Biochemist: This site mixes exposed phenylalanine and proline rings with charged side chains and open backbone. How does a small helical binder cover the greasy parts without stranding polar groups away from water? The target is a DUF985 domain-containing protein from Gammaproteobacteria.

Target sequence: MKHYQHWIDHLQLTPHPEGGYYRRIYESKHPIQTDNGKRHSATAIQFLLTSGDFSAWHRIKSDELWFYQQGCPLVIRSINSAGELSETYLGAEHELTACVSANTWFCSEPITAKPSDYSLVSCMVTPGFDFADFEMGKKEQLAAHYPKHTALINRLCRD

Starting minibinder: VSRFSHSSESLRDLFDLLERFYRRNRAELDRLEAEGRGGSPRARAIRRVMEEVLERMRELRREMQ

Backbone model:
């Protein structure tokens, strides 16, 4: 497996606020009207998580499809409306695709063996991504709402 | 007609997020420039993201007034 810096350079990835590195690769030219304003009908990114990093707890107002590309397995953790935790493993020997529904709190992290390791995925958001819809989880507020998951919340938030 | 309203706390949170986003990308760009890679395709991509983030921050500042 190549060092993660190879893919960051090759794919021209930039740091993401939730963690990891990304590049937007698709924006539909078909605008749609949503309750939160106009959006592209879909957007997609390539997304890379390096060893020791994570995609912090966040939610958006759109569905997000995740497509495994290569590298180490990655776990997606989500909390449903009933407060129940789910885990989905993406990888060559796991699921190849997952969907996180709109307004669902979720995070992810790679399962790596070496410091140079990574997980590489593609993500599609529909309706298309806009930061106005993006909410990062805050440890205190999120843990107060889902106290059964306090340890994971505290470890995988960025505040 | 779409009329959009955020709470003051929500707008400040988004502004702070974009500010951290900008700073992370600035640090990465500074690293590339120090390596002599300031003209690379990746450096240009980072500058484009930084410009987009600044424009979004200006829009938010106007909305917060």
């Amino acid at each position: 497996m190549k060092h993660y810096q190879h893919w960051i350079d090759h794919l021209q990835l930039t740091p993401h606020p939730e963690g990891g590195y990304y590049r937007r690769i698709y924006e539909s030219k078909h605008p749609i009207q949503t309750d939160n304003g106009k959006r592209h009908s879909a957007t997609a990114i390539q997304f890379l998580l390096t060893s020791g990093d994570f995609s912090a707890w966040h939610r958006i107002k759109s569905d997000e499809l995740w497509f495994y590309q290569q590298g180490c397995p990655l776990v997606i953790r989500s909390i449903n409306s009933a407060g129940e935790l789910s885990e989905t493993y993406l990888g060559a020997e796991h699921e190849l695709t997952a969907c996180v529904s709109a307004n669902t709190w979720f995070c992810s992290e790679p399962i790596t063996a070496k410091p140079s390791d990574y997980s590489l995925v593609s993500c599609m958001v529909t309706p298309g991504f806009d930061f106005a819809d993006f909410e990062m989880g805050k440890k205190e507020q999120l843990a107060a709402h889902y106290p059964k998951h306090t340890a994971l919340i505290n470890r995988l938030c960025r505040d | 007609v779409s009329r959009f309203s955020h709470s003051s706390e929500s707008l400040r949170d988004l502004f702070d997020l974009l500010e951290r986003f900008y700073r992370r990308n600035r640090a990465e760009l500074d690293r590339l420039e120090a390596e002599g890679r300031g003209g690379s395709p990746r450096a240009r991509a980072i500058r484009r993201v930084m410009e987009e983030v600044l424009e979004r921050m200006r829009e938010l500042r106007r909305e917060m007034q």

Structural biologist: The binder's first helix lies across target Pro15, Pro17 and Phe131, and its second passes target Ile8, Gln12 and Thr14. Every structure and outcome here is predicted, so effects on binding are plausible estimates rather than measurements. Each mutant is compared with the parent, the best design so far.

Biochemist: Take D13Q+E28D. In the first helix, Asp13 forms a salt bridge with target Lys138, and Glu28 rests against target Pro15.

Structural biologist: The calculation strongly disfavors it. The binder has no reliable placement, so I cannot describe new contacts or separate the removed charge from the shortened side chain.

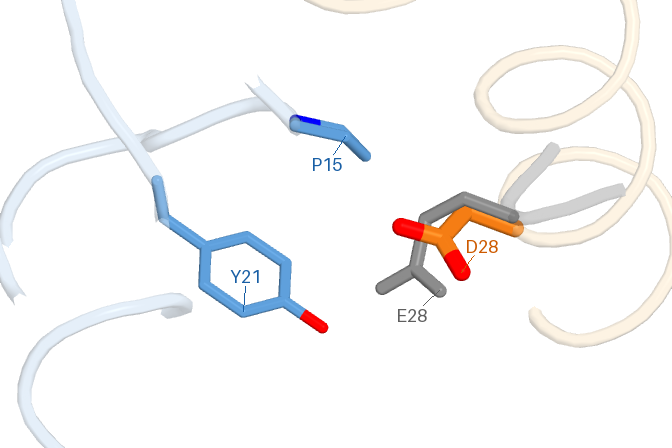
E28D beside target Pro15 and Tyr21, with the old side chain gray, the new one orange and target residues blue. Dashes in these pictures mark polar contacts in a single prediction; the text counts only contacts that most of the models share.

Biochemist: What about F21L? Phe21, also in the first helix, touches target Pro17, Tyr22 and Phe131.

Structural biologist: That one is favored and becomes the parent. Leu21 keeps target Pro17 and Phe131 but leaves Tyr22. Binder Val49 replaces Ile46 against target Thr14, and binder Asn25 loses a hydrogen bond. A smaller hydrophobic side chain may let the helices settle more comfortably.

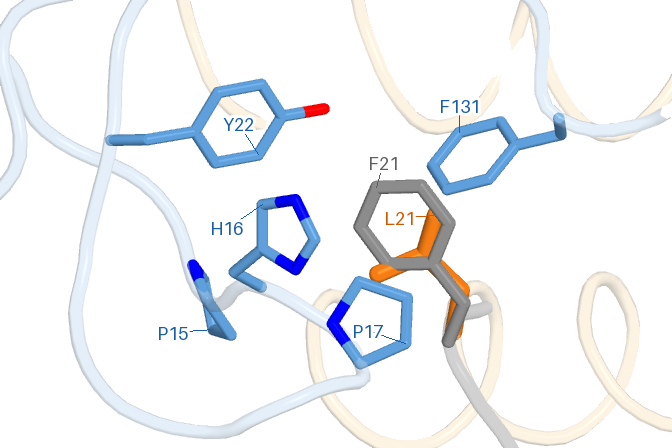
F21L with target Pro17, Tyr22 and Phe131.

Biochemist: Consider R3K+L17Q. Arg3, in a loop, makes a backbone hydrogen bond to target Asn36, while Leu17 sits among target Pro17, Phe131 and Phe134.

Structural biologist: It is heavily disfavored. Lys3 has no lasting contact, and Gln17 lies against target Phe134 and Met136, away from Pro17 and Phe131. I suspect an amide is poorly suited to those rings, though the changes are not separated.

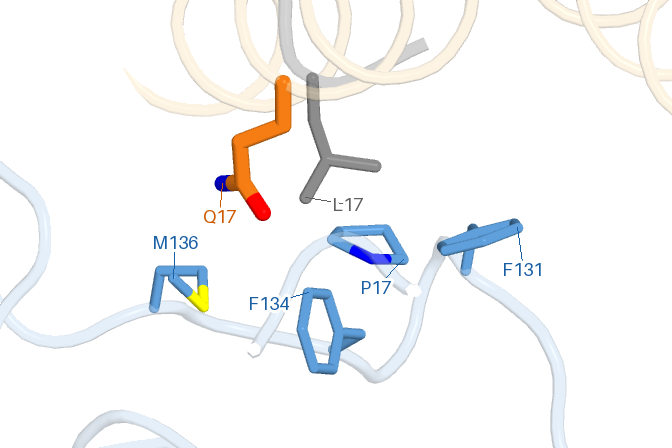
L17Q with target Pro17, Phe131, Phe134 and Met136.

Biochemist: And D13E+L14I+L17I? Asp13 pairs with target Lys138, Leu14 touches target Phe131 and Ala132, and Leu17 has its three rings.

Structural biologist: The calculation disfavors this mutant. Ile17 keeps the rings, but Ile14 loses target Phe131, Glu13 only grazes Lys138, and binder Glu28 leaves Pro15. Conserving charge and hydrophobicity evidently need not conserve fit.

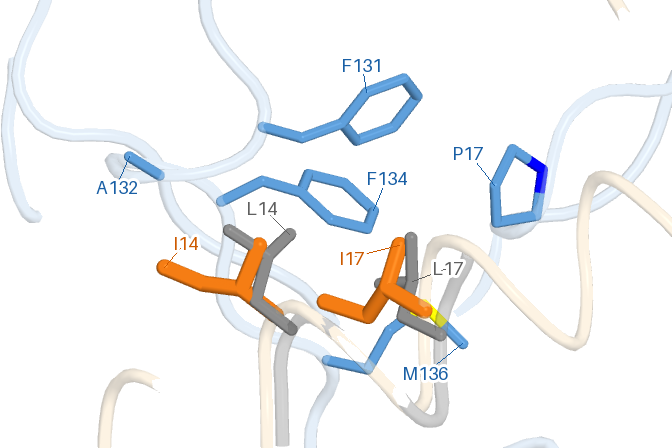
L17I+L14I with target Pro17, Phe131, Ala132 and Phe134.

Biochemist: How does R3E+H6L+R42N fare? Arg3 has that backbone bond, and His6 brushes target Ala132. Arg42, in the second helix, lies along target Ile8 and Gln12 and hydrogen-bonds to the Leu13 backbone.

Structural biologist: The calculation is indifferent, so the parent stays. Glu3 loses the bond, Leu6 remains peripheral, and Asn42 hydrogen-bonds to target Asp9. Binder Leu17 and Arg20 gain contacts while Leu18, Arg24 and Pro41 lose some, which may balance out.

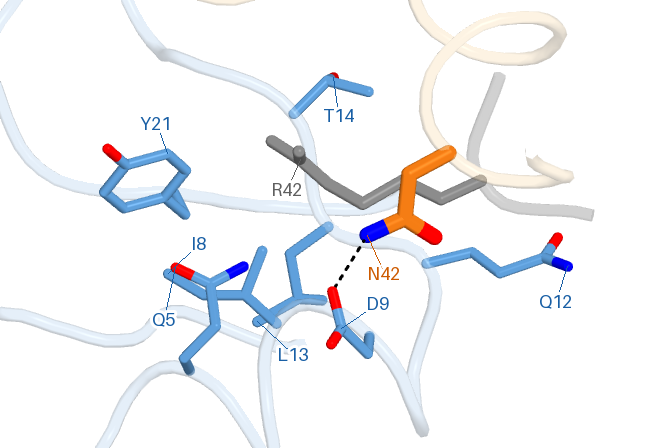
R42N with target Ile8, Asp9, Gln12 and Leu13.

Biochemist: Now R42L+A45Q. Arg42 has those same partners, and nearby Ala45 hardly reaches target Gln12 and Thr14.

Structural biologist: This pair is favored and carried forward. Leu42 covers target Ile8 and Gln12 without the hydrogen bond, and Gln45 extends to target Gln12 and Arg23. Leucine plausibly suits the isoleucine while glutamine fills a polar gap, but neither earns the credit alone.

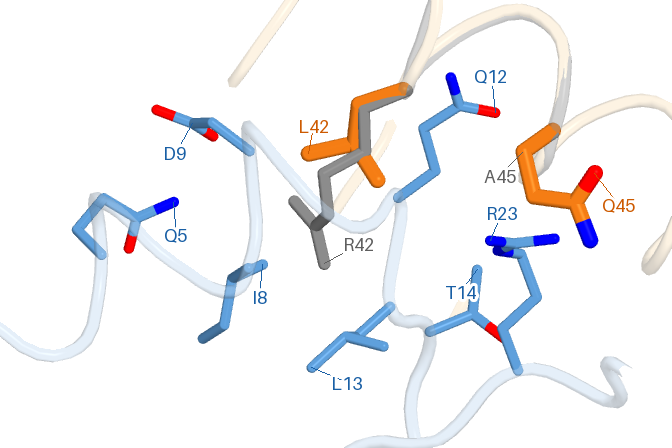
R42L+A45Q with target Ile8, Gln12, Thr14 and Arg23.

Biochemist: What of L14T+L17V? Both leucines touch target Phe131, with Leu14 also on Ala132 and Leu17 on Pro17 and Phe134.

Structural biologist: It comes out level with the parent and is not kept. Binder Val17 retains all three rings and binder Thr14 retains Phe131, although Asn25 slips off target Pro15. Smaller side chains apparently suffice here.

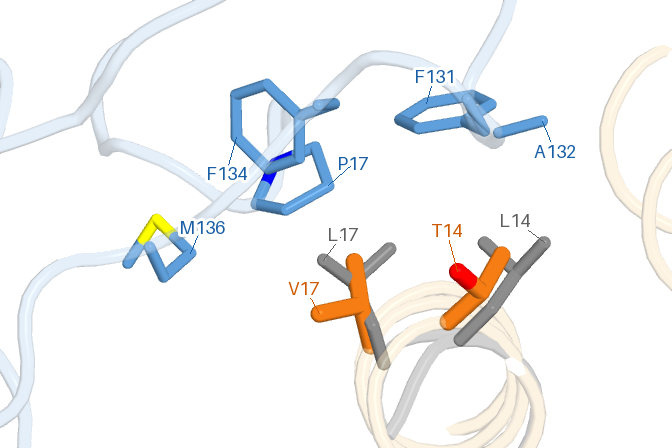
L17V+L14T with target Pro17, Phe131, Ala132 and Phe134.

Biochemist: Take L18F+R24L+R37L. Leu18 touches target Phe131. Arg24 lies on target Pro15 and hydrogen-bonds to the His16 backbone, and Arg37, in the loop between helices, pairs with target Asp9.

Structural biologist: It is neither favored nor disfavored. Phe18 and Leu24 keep the nonpolar contacts, while the hydrogen bond and salt bridge disappear. Those polar links may add little because water competes for them.

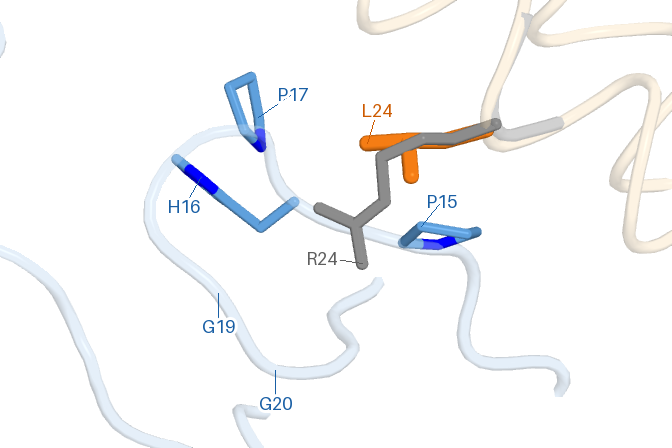
R24L with target Pro15, His16 and Pro17.

Biochemist: And V1L+R24Q+R37E? Val1 has no consistent partner, while the arginines engage target Pro15, His16 and Asp9.

Structural biologist: The calculation sees no real difference. Gln24 stays on target Pro15, and Leu1 and Glu37 make no stable contact. Binder Leu18 and Asn25 lose their packing. Even charge reversal at binder position 37 is tolerated, suggesting its salt bridge is dispensable.

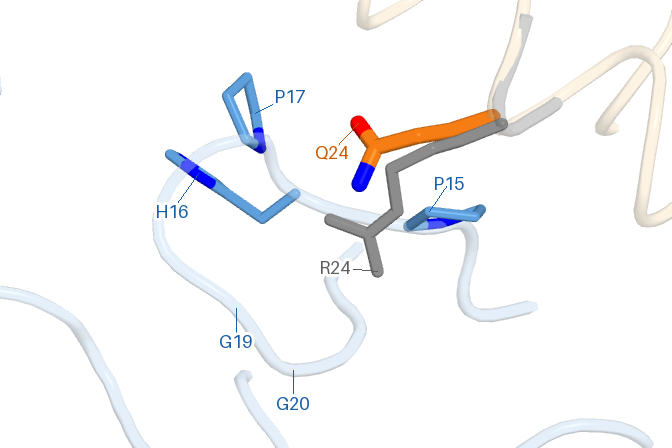
R24Q with target Pro15, His16 and Pro17.

Biochemist: What happens with H6F+V49L? His6 skims target Ala132, and Val49, in the second helix, now only skims target Thr14.

Structural biologist: The mutant is disfavored. Leu49 makes fuller contact with target Thr14, but Phe6 finds no partner and binder Leu18 leaves Phe131. Extra bulk might shift the helices, though either change could be responsible.

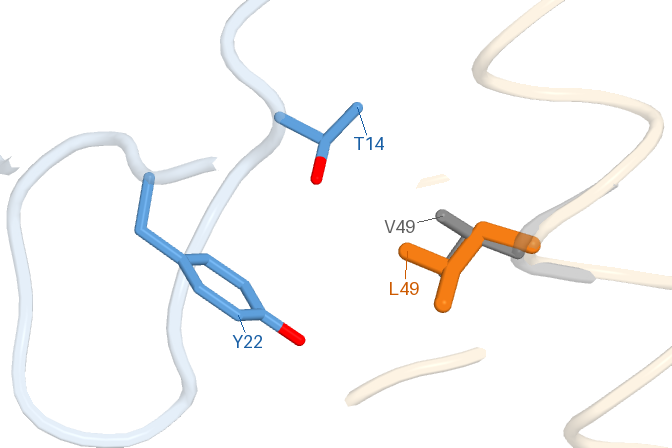
V49L with target Thr14 and Tyr22.

Biochemist: Consider V1T+R24Y. Val1 is free of the target, and Arg24 meets target Pro15 and the His16 backbone.

Structural biologist: The result is essentially unchanged. Thr1 stays free, and Tyr24 rests on target Pro15 without the hydrogen bond, while binder Leu18 and Asn25 again lose packing. Binder position 24 seems to accept very different side chains.

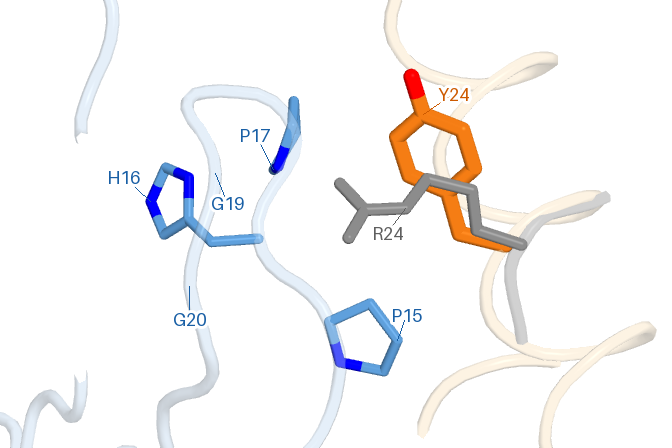
R24Y with target Pro15, His16 and Pro17.

Biochemist: How about R37N+P41F+L42V? Arg37 pairs with target Asp9, Pro41 touches target Gln12, and Leu42 covers target Ile8 and Gln12.

Structural biologist: It is disfavored by a wide margin. Asn37 loses the salt bridge, Phe41 stays on target Gln12, and Val42 trades Ile8 for Asp9. Losing that bridge was tolerated before, so I suspect the other changes. Proline may shape the start of the second helix, and valine is a poor partner for a carboxylate.

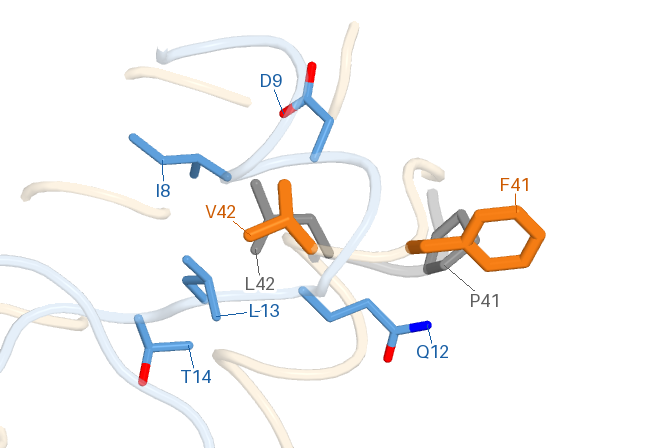
L42V+P41F with target Ile8, Asp9 and Gln12.

Biochemist: And V49T alone? Val49 has only that glancing contact with target Thr14.

Structural biologist: The calculation strongly disfavors it. Thr49 touches the target just as lightly, so the contacts do not explain this. Replacing a methyl with a hydroxyl may leave a polar group unsatisfied in a sheltered spot, or disturb the binder's own packing.

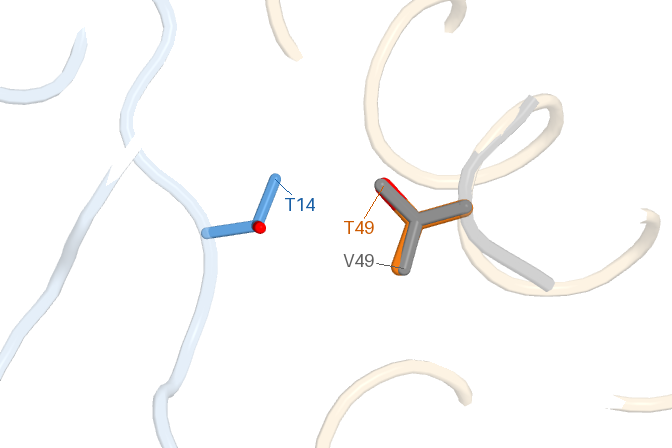
V49T with target Thr14.

Biochemist: Take D13R+L14T+L17V. Asp13 bridges to target Lys138, and the leucines cover target Pro17, Phe131, Ala132 and Phe134.

Structural biologist: Favored by the calculation, this becomes the parent. Arg13 lies against target Glu135, and binder Thr14 and Val17 keep the leucines' partners. Binder Arg20 gains target Pro17 and Ile46 regains target Thr14, though Arg24 nears the positive target Arg158. Since L14T+L17V alone was neutral, D13R makes the difference in this background. Its charge may suit the glutamate, although no salt bridge is predicted.

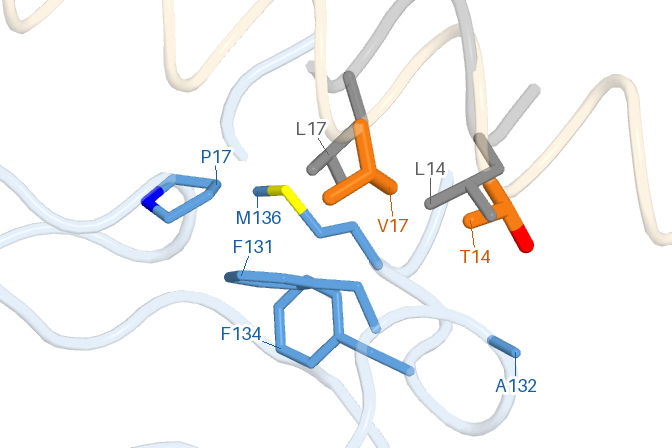
L17V+L14T with target Pro17, Phe131, Ala132 and Phe134.

Biochemist: What about R3A+R56K? Arg3 no longer has a regular partner, and Arg56, in the second helix, forms a salt bridge with target Asp130.

Structural biologist: The calculation has no preference, and the parent stands. Neither Ala3 nor Lys56 holds on to the target, so this bridge also looks optional.

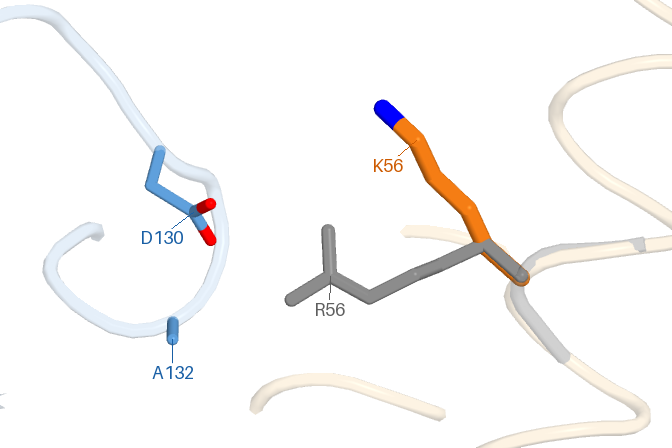
R56K with target Asp130 and Ala132.

Biochemist: And R24K+R56H? Arg24 engages target Pro15 and His16 close to Arg158, while Arg56 pairs with target Asp130.

Structural biologist: It ties with the parent and is set aside. Lys24 keeps the proline contact and hydrogen bond without crowding target Arg158. His56 loses the bridge, and binder Glu28 leaves Pro15. Any relief from repulsion may be small or offset.

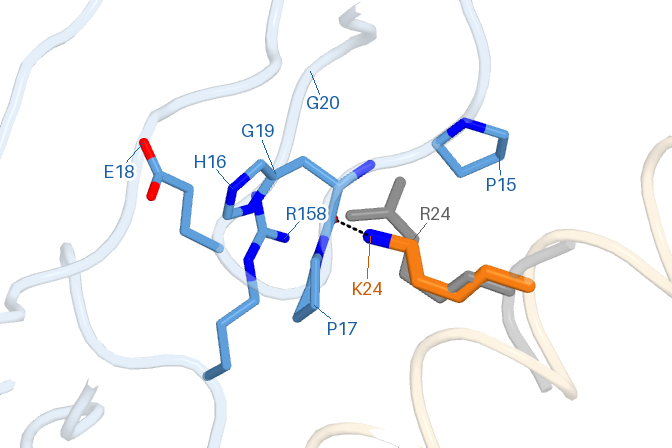
R24K with target Pro15, His16 and Arg158.

Biochemist: Consider R24L+V53A. Arg24 has those same neighbors, and Val53, in the second helix, makes no persistent target contact.

Structural biologist: The calculation favors it, and both changes are kept. Leu24 only brushes target Pro15, His16 and Pro17, and Ala53 stays clear of the target, so the contacts explain little. Removing a charge near target Arg158 might help, but binder Arg20 now sits near it, and R24L appeared earlier in a neutral mutant. Ala53 could instead ease the binder's internal packing.

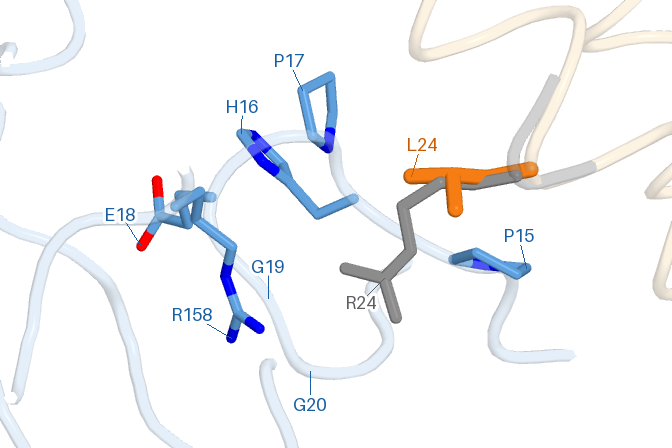
R24L with target Pro15, His16, Pro17 and Arg158.

Biochemist: Which design comes out best overall?

Structural biologist: That last mutant, carrying D13R+L14T+L17V+F21L+R24L+R42L+A45Q+V53A. It is strongly favored over the start, and its interface is confidently predicted.

Final sequence: VSRFSHSSESLRRTFDVLERLYRLNRAELDRLEAEGRGGSPLARQIRRVMEEALERMRELRREMQ

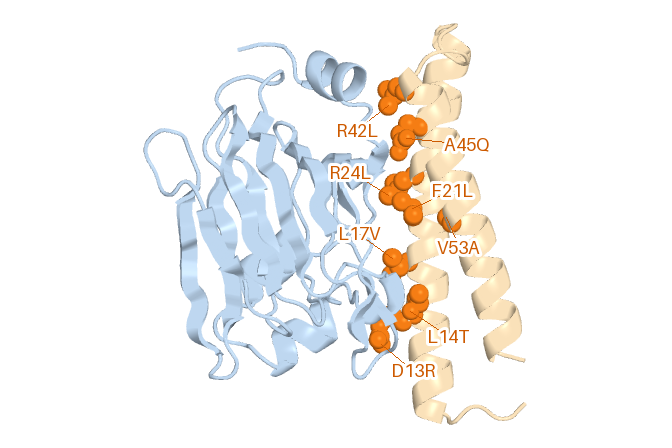
The final complex, with the target pale blue, the binder pale orange and side chains that differ from the start as orange spheres.

Biochemist: So what does this target want from a binder?

Structural biologist: The predictions favor modest, largely nonpolar side chains over target Pro17, Phe131 and Phe134. Binder Val17, Leu18 and Leu21 supply that cover, with Thr14 alongside, and leucine is preferred to phenylalanine at 21. Beside them, Arg13 is favored facing target Glu135. On the second helix, the predictions favor Leu42 against target Ile8 together with Gln45 reaching Gln12, Thr14 and Arg23, with Pro41 and Val49 retained. Binder position 24 is permissive, though leucine there is favored together with Ala53, and the salt bridges from 37 and 56 appear expendable.

The clearest thing to avoid is threonine at binder position 49. Glutamine at 17, leucine at 49, and phenylalanine at 41 with valine at 42 are also suspect, as are the combinations D13Q+E28D and D13E+L14I+L17I, though none of those changes is judged on its own.